Researcher: The target is the DRBM domain-containing protein from Fistulina hepatica ATCC 64428, possibly just one domain of it: MNNQHIDGSVRLNNYLQAKNRLNALNYEQYMEGPRNAPTWTVRVKIDGVVLGSASGRQIHIARDLAANQALETLIQAWGY

The starting antibody Fv, numbered sequentially along each chain, is: VH: QVQLQQSGAEVKKPGESLKISCEASGYTSTKDFIGWVRQMPGKGLEWMGIIEIDESATRYSPPFQGQVTITADRSITTAYLEWSSLKASDTAMYYCARFDDDDDDDLKEPWGQGTLVTVSS VL: DIQMTQSPDSLAVSLGERATINCESSQTLLSDDSGDNWLAWYQQKPGQPPKLLISWASKRASGVPDRFSGSGSGTSFTLTISSLQAEDVAVYYCQQYYTYLYTFGQGTRLEIK

Structure prediction before any mutation:
Amino acid sequence: MNNQHIDGSVRLNNYLQAKNRLNALNYEQYMEGPRNAPTWTVRVKIDGVVLGSASGRQIHIARDLAANQALETLIQAWGY
Amino acid sequence: QVQLQQSGAEVKKPGESLKISCEASGYTSTKDFIGWVRQMPGKGLEWMGIIEIDESATRYSPPFQGQVTITADRSITTAYLEWSSLKASDTAMYYCARFDDDDDDDLKEPWGQGTLVTVSS
Amino acid sequence: DIQMTQSPDSLAVSLGERATINCESSQTLLSDDSGDNWLAWYQQKPGQPPKLLISWASKRASGVPDRFSGSGSGTSFTLTISSLQAEDVAVYYCQQYYTYLYTFGQGTRLEIK
Repeated sequence: MNNQHIDGSVRLNNYLQAKNRLNALNYEQYMEGPRNAPTWTVRVKIDGVVLGSASGRQIHIARDLAANQALETLIQAWGY
Repeated sequence: QVQLQQSGAEVKKPGESLKISCEASGYTSTKDFIGWVRQMPGKGLEWMGIIEIDESATRYSPPFQGQVTITADRSITTAYLEWSSLKASDTAMYYCARFDDDDDDDLKEPWGQGTLVTVSS
Repeated sequence: DIQMTQSPDSLAVSLGERATINCESSQTLLSDDSGDNWLAWYQQKPGQPPKLLISWASKRASGVPDRFSGSGSGTSFTLTISSLQAEDVAVYYCQQYYTYLYTFGQGTRLEIK
């Protein structure tokens, strides 16, 4: 039940594709901390501007959260 | 057996861009990391940054953050080191090295043969 | 950022004698969960890439002669060459891989006295 954003990267991709803006999308991924307990950070950029950012122990969760943040921002700016 | 093959030596002028490569061949582990190391003439080894190949997740050493870009192509297990605008001070030997993230494995550390980059006015 | 400091910066040792190189880290390299020390030693000869000698503070890499040994734990580590050979003339580096922000020591030049 806590995983309502698990497909955030797919949803963002589909939104941008429908707007013909997929080429504006860029992901940046970083890792830090001790190698036996890493922290992953994902940033979602649209036209070079960071619109979503999340960190966590699992990169795919961080990616989906960051993507959902960016998607929420884009919907407010560009509409459904 | 893992092997690292680097792209050939480069002679460039200040202001030019450059992208050099490091191709890993052989066995794949569950995670592959490629790191880049600079050695300026007569100087020691300087860690520049590391990339995890599958996710393209990076960590740069502070002096190199924003100065170079490390990327990867997962389909050919290749890492890249890129400058948008070279400086004479970028003249150095550049090595790549493979690292394994698995605690239980022997550390196998093939190093690439090096790519000499010369930037002269 | 984990700083790695080697001592001495250079040394000269007679053939067949013992060479000792020290390395200190600004933070522990000992992993609580595995008991491993995330420390490597490299040898670099002129015109060549670095060659791995020791991993995990004390594990000799394949093909490395028995005269090379590593010891230490936590923040203090030692590379020992028990009987120096002519081919051991090189620069030696310690390197931590405890975090993804890897760092090298400044290097120790080893020469024949």

Modeller: The structures are computed, and the effect of each edit is inferred from those predictions rather than measured.

Researcher: The first mutant has histidine in place of heavy-chain Phe33 and valine in place of light-chain Tyr100. What do the original rings touch, and what happens?

Modeller: Both lie against the target's Met31, and Tyr100, in CDR-L3, also meets Glu32, Arg35 and Pro38. The mutant is expected to be a weaker binder than the start. Its position on the target is uncertain. Valine probably covers too little surface, though the more polar histidine may share the blame.

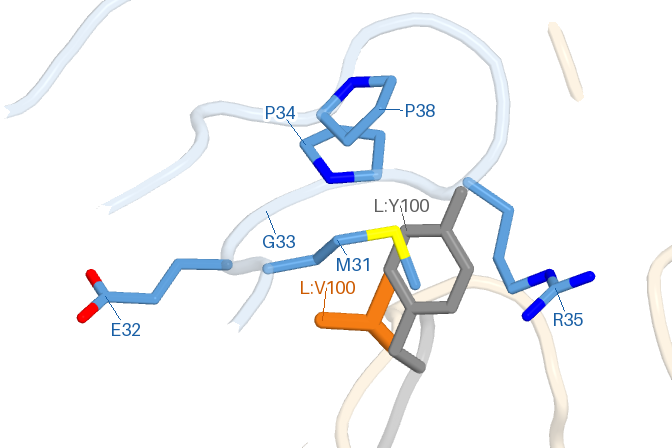
Valine in place of light-chain Tyr100 by the target's Met31 to Arg35 and Pro38, with the old side chain gray, the new orange and the target's residues blue. Here and below, any dashes link polar atoms that lie close in one sampled model; the text counts only contacts that most of the models share.

Researcher: What about aspartate in place of heavy-chain Lys31, which grazes the target's Trp40, and arginine in place of light-chain Ser31, which hydrogen-bonds to its Asn36?

Modeller: A weaker binder is expected, so the start remains the incumbent. No reliable complex emerges. Arginine may be too long for serine's close hydrogen bond, but the heavy-chain charge reversal could also matter.

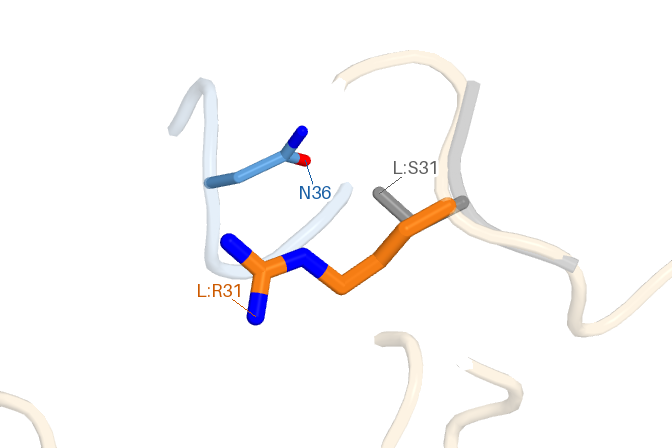
Arginine in place of light-chain Ser31, with the target's Asn36.

Researcher: Next comes isoleucine in place of heavy-chain Thr58, with histidine in place of light-chain Tyr102. Thr58 pairs its backbone with the target's Gln29 and Met31, while Tyr102 rests on Arg35 and hydrogen-bonds to it.

Modeller: This mutant is expected to be a stronger binder and becomes the incumbent, carrying both edits forward. Ile58 keeps the backbone pairing, and His102 keeps the hydrogen bond without the packing. Heavy-chain Arg59 now reaches Met31, heavy-chain Phe99 meets Arg35, and light-chain Tyr100 gains a backbone bond to Gly33. Isoleucine favors an extended backbone, which may steady the pairing, but neither edit can be credited alone.

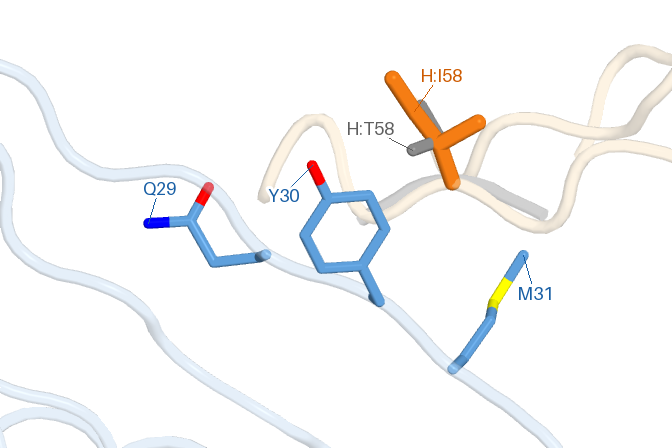
Isoleucine in place of heavy-chain Thr58, with the target's Gln29, Tyr30 and Met31.

Researcher: Suppose the heavy chain takes leucine in place of Ala57 and isoleucine in place of Phe99. The alanine sits against the target's Gln29 and Trp40, the phenylalanine against Arg35.

Modeller: That is expected to be a much weaker binder, with no dependable placement. Leucine may crowd the paired strands, and isoleucine offers arginine no flat ring to lie on. Either could be responsible.

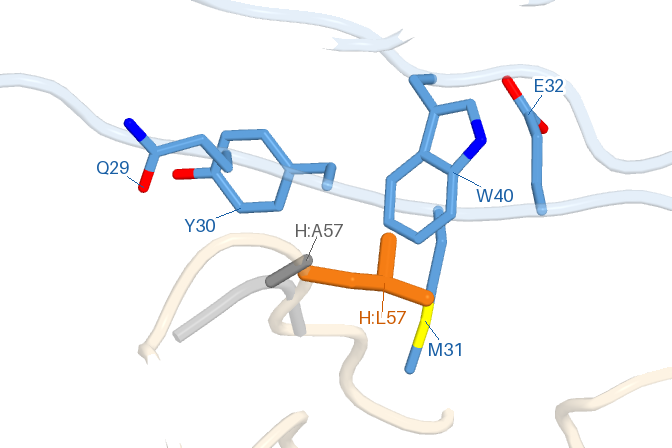
Leucine in place of heavy-chain Ala57, laid onto the earlier pose by the target's Gln29 to Glu32 and Trp40.

Researcher: And phenylalanine in place of light-chain Tyr98, plus tryptophan in place of light-chain Tyr100? Tyr98 touches the target's Pro34 and bonds backbone to backbone with Arg35. Tyr100 has its broad contact and the Gly33 bond.

Modeller: Expect a far weaker binder. Phe98 keeps the backbone bond but leaves Pro34. Trp100 covers the same residues as tyrosine, yet loses the Gly33 bond, and light-chain Thr99 also comes off Gly33. The changed rings seem to shift CDR-L3 away from the target's loop.

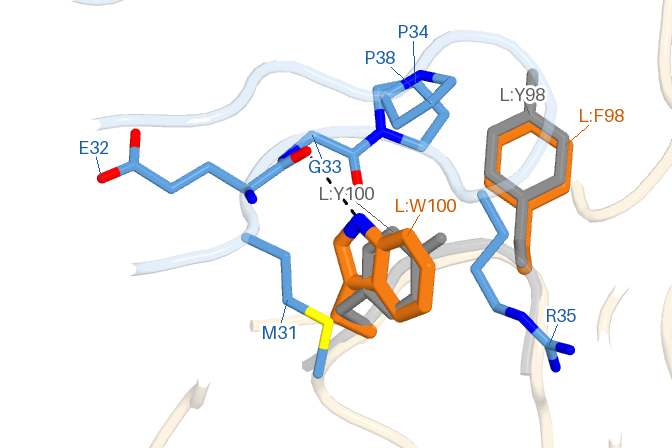
Phenylalanine in place of light-chain Tyr98 and tryptophan in place of Tyr100, with the target's Met31 to Arg35 and Pro38.

Researcher: How does serine in place of light-chain Asp33 fare? The aspartate, in CDR-L1, hydrogen-bonds to the target's Asn36.

Modeller: On its own, it is expected to make a much weaker binder. The complex is too uncertain to read. Serine is shorter and uncharged, so it may miss the asparagine's amide or alter the loop's shape.

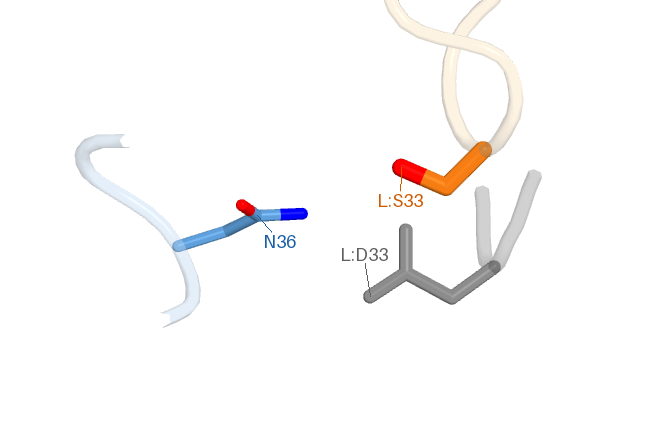
Serine in place of light-chain Asp33, with the target's Asn36.

Researcher: Take arginine in place of heavy-chain Glu55, which touches Ile59 on the target's helix and forms a salt bridge with Arg63.

Modeller: The result is expected to be a weaker binder. Arg55 gives up both helix contacts for a backbone-mediated hydrogen bond with Gln29 and contact with Trp40. Repulsion from Arg63 probably turns it away, and the new contacts apparently fail to compensate.

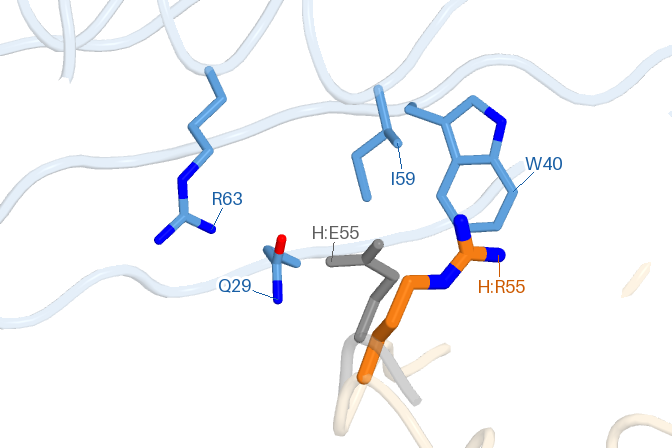
Arginine in place of heavy-chain Glu55, with the target's Gln29, Trp40, Ile59 and Arg63.

Researcher: What of glutamate in place of light-chain Tyr98, the residue against the target's Pro34 and Arg35?

Modeller: It is expected to be a weaker binder than the incumbent. The backbone bond to Arg35 survives and light-chain Tyr97 adds another hydrogen bond, but Pro34 is uncovered, and Arg35 loses heavy-chain Phe99 and light-chain His102. Glutamate forms no salt bridge, and likely cannot match a ring's fit against proline.

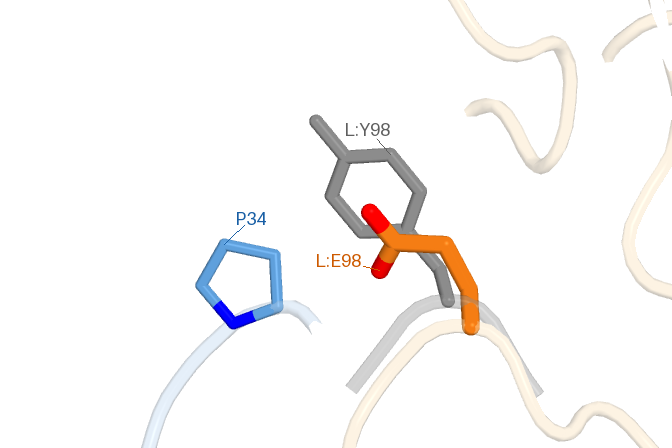
Glutamate in place of light-chain Tyr98, with the target's Pro34.

Researcher: Now put phenylalanine in place of both heavy-chain Glu52 and light-chain Tyr100. Each touches the target's Met31, and the tyrosine extends along the following loop.

Modeller: Together they are expected to give a weaker binder. Phe52 keeps Met31 and adds Trp40. Phe100 holds Met31, Arg35 and Pro38, but loses Glu32 and the Gly33 bond. The tyrosine's hydroxyl may help seat its ring, although Phe52's bulk could also be a cost.

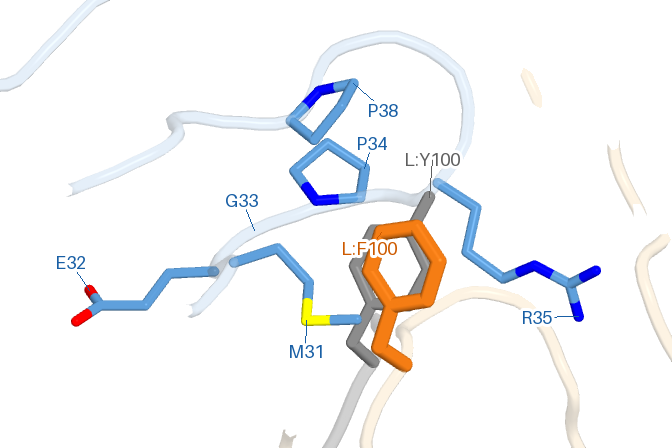
Phenylalanine in place of light-chain Tyr100, with the target's Met31 to Arg35 and Pro38.

Researcher: Heavy-chain Phe99, in CDR-H3, lies against the target's Arg35. What does tryptophan in place of Phe99 do?

Modeller: A weaker binder is expected here. Tryptophan still touches Arg35, so the contacts don't explain the drop. The larger ring may simply fit less comfortably.

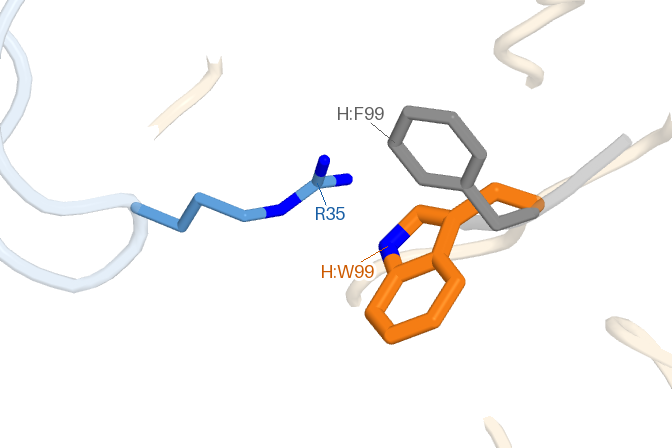
Tryptophan in place of heavy-chain Phe99, with the target's Arg35.

Researcher: And glutamine in place of light-chain Tyr100, whose contacts run from the target's Met31 to Pro38?

Modeller: This one is expected to be a far weaker binder, and it finds no convincing position. As a lone edit, it shows that the tyrosine matters in these predictions. A flexible amide probably cannot replace its broad, rigid face.

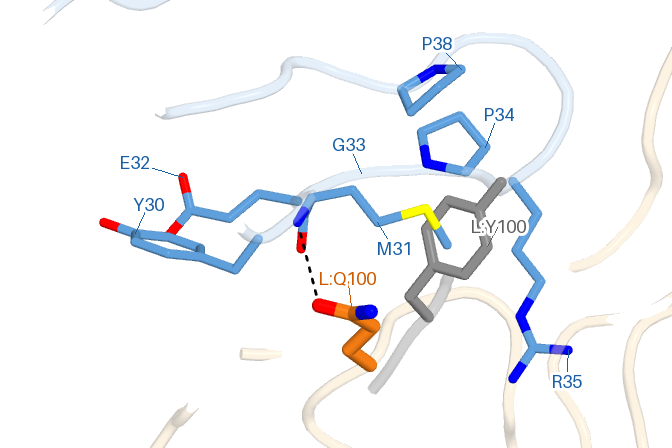
Glutamine in place of light-chain Tyr100, with the target's Tyr30 to Arg35 and Pro38.

Researcher: Consider glutamate in place of light-chain Tyr98 again, now with tyrosine in place of light-chain Thr99. The originals touch the target's Pro34 and Gly33, respectively.

Modeller: The pair is expected to yield a weaker binder. Tyr99 covers Gly33 and Pro34, and light-chain Tyr97 again bonds to Arg35. However, light-chain Asp33 loses Asn36, Tyr100 loses Glu32, and His102 loses Arg35. Moving the ring along one position seems to recover the proline contact without restoring the loop's fit.

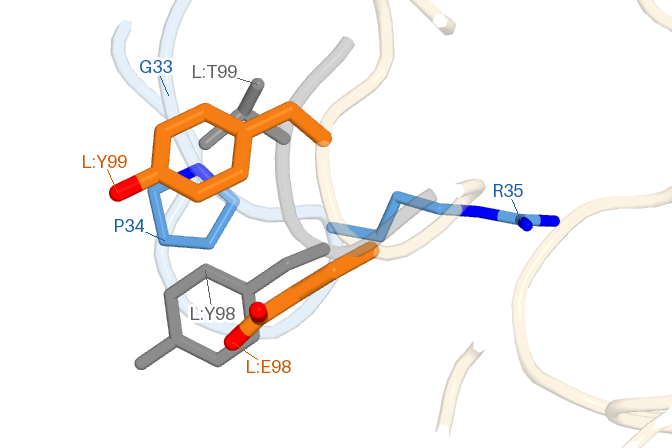
Glutamate in place of light-chain Tyr98 and tyrosine in place of Thr99, with the target's Gly33, Pro34 and Arg35.

Researcher: What about serine in place of heavy-chain Arg59 and aspartate in place of light-chain Ser31? The arginine lies against the target's Met31 and Glu32, and Ser31 hydrogen-bonds to Asn36.

Modeller: The mutant is expected to be a stronger binder, so it takes over as the incumbent with both edits. Ser59 keeps Met31, and Asp31 bonds to Asn36 while light-chain Asp33 lets go. Heavy-chain Tyr60 gains the target's Tyr30 and light-chain Trp38 gains Asn36, though heavy-chain Phe99 leaves Arg35. Less bulk may let the strands settle together, and a carboxylate is a good hydrogen-bond acceptor, but the contributions can't be separated.

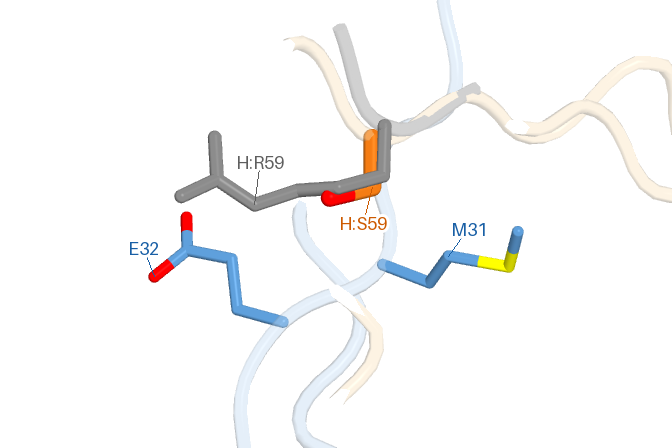
Serine in place of heavy-chain Arg59, with the target's Met31 and Glu32.

Researcher: Then leucine in place of heavy-chain Glu52, the CDR-H2 residue against the target's Met31?

Modeller: Expect a stronger binder, and a new incumbent. Leucine keeps Met31 and reaches Trp40, probably suiting this hydrophobic patch better than a charge does. Phenylalanine made the same contacts earlier, which hints that the accompanying Tyr100 edit hurt that mutant, though the ring's size remains a possibility.

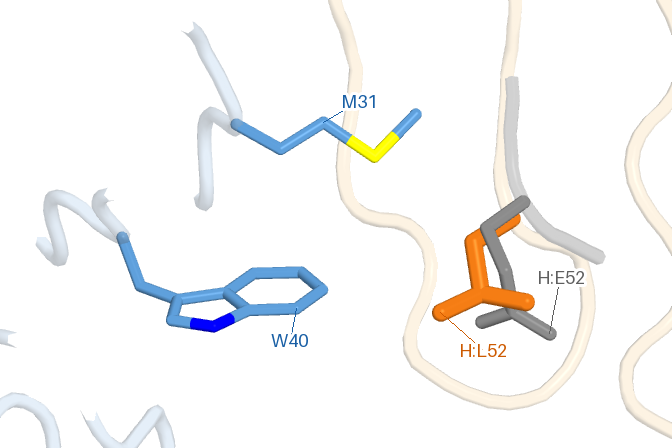
Leucine in place of heavy-chain Glu52, with the target's Met31 and Trp40.

Researcher: How about lysine in place of light-chain Tyr100, which still touches the target's Met31, Glu32, Arg35 and Pro38 and bonds to Gly33?

Modeller: A much weaker binder is expected, with no trustworthy arrangement of the complex. Lysine could in principle pair with Glu32, but it lacks the ring and brings positive charge near Arg35.

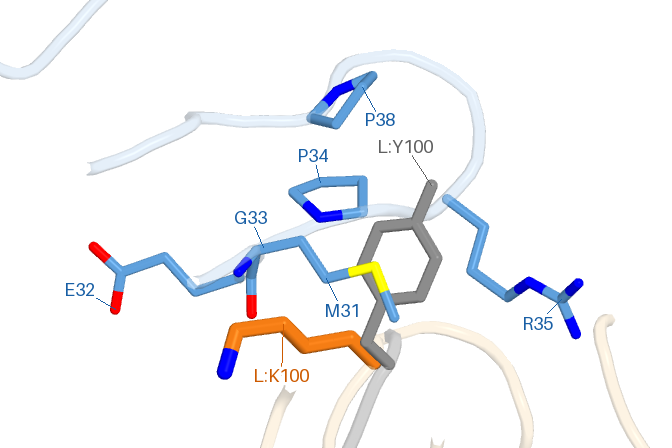
Lysine in place of light-chain Tyr100, laid onto the earlier pose by the target's Met31 to Arg35 and Pro38.

Researcher: And glutamate in place of that same Tyr100, together with asparagine in place of light-chain Asp31, the partner of the target's Asn36?

Modeller: This is also expected to be a far weaker binder, and its placement is unresolved. Losing the ring could be enough, given the glutamine and lysine results, so little can be concluded about Asn31.

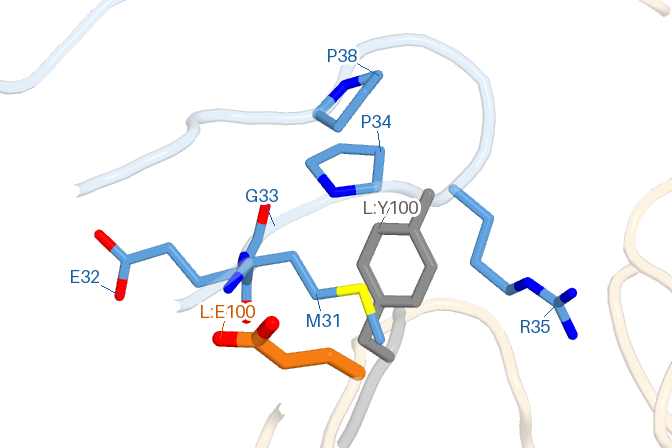
Glutamate in place of light-chain Tyr100, laid onto the earlier pose by the target's Met31 to Arg35 and Pro38.

Researcher: What happens with glycine in place of heavy-chain Ser59, which rests against the target's Met31?

Modeller: It is expected to be a much weaker binder. Glycine only brushes Met31. Arg35 regains heavy-chain Phe99 and forms a salt bridge with heavy-chain Asp106, but loses light-chain His102. Glycine probably removes useful packing and loosens the strand that pairs with the target.

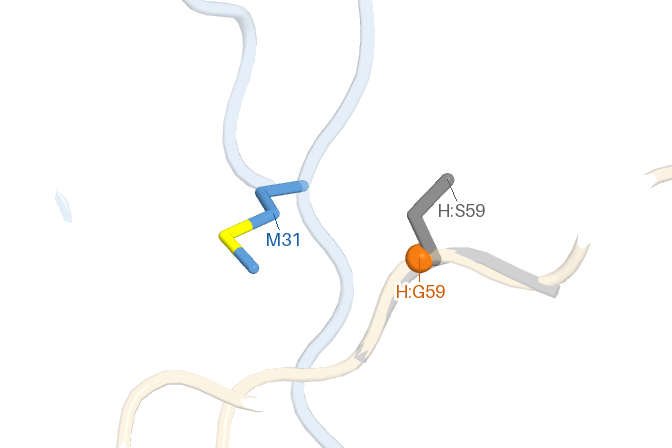
Glycine in place of heavy-chain Ser59, with the target's Met31.

Researcher: Which design is best overall?

Modeller: The incumbent, with heavy-chain Leu52, Ile58 and Ser59 and light-chain Asp31 and His102. It has a confidently modelled interface and is expected to be a far stronger binder than the start: VH: QVQLQQSGAEVKKPGESLKISCEASGYTSTKDFIGWVRQMPGKGLEWMGIILIDESAISYSPPFQGQVTITADRSITTAYLEWSSLKASDTAMYYCARFDDDDDDDLKEPWGQGTLVTVSS VL: DIQMTQSPDSLAVSLGERATINCESSQTLLDDDSGDNWLAWYQQKPGQPPKLLISWASKRASGVPDRFSGSGSGTSFTLTISSLQAEDVAVYYCQQYYTYLHTFGQGTRLEIK

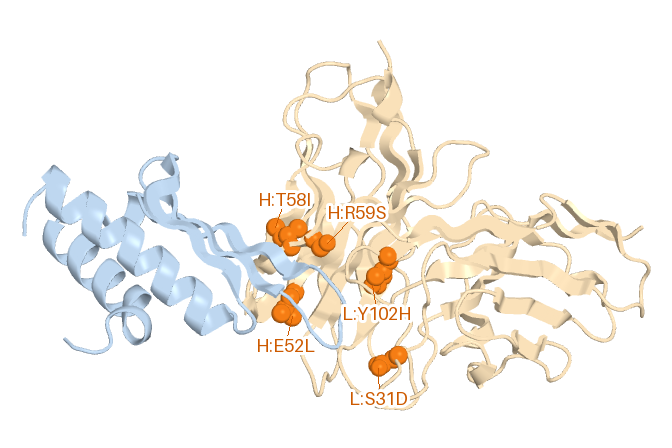
The whole final complex, with the target pale blue, the binder pale orange and side chains that differ from the start as orange spheres.

Researcher: So what does this target want from a binder?

Modeller: Along its Gln29 to Met31 strand, the predictions favor backbone pairing with heavy-chain Ile58, flanked by small residues, Ala57 and Ser59. They favor hydrophobic cover for Met31 from heavy-chain Phe33, Ile50 and Leu52, the last also reaching Trp40, and an acidic heavy-chain Glu55 facing Arg63.

On the target's Gly33 to Pro38 loop, they favor light-chain Tyr100 above every replacement tried, Tyr98 against Pro34, Trp38 and His102 at Arg35, and a short hydrogen-bonding residue such as Asp31 at Asn36.

They disfavor arginine at heavy-chain 55, glycine at heavy-chain 59, tryptophan at heavy-chain 99, serine at light-chain 33, and trading light-chain Tyr98 or Tyr100 for a flexible polar or charged side chain.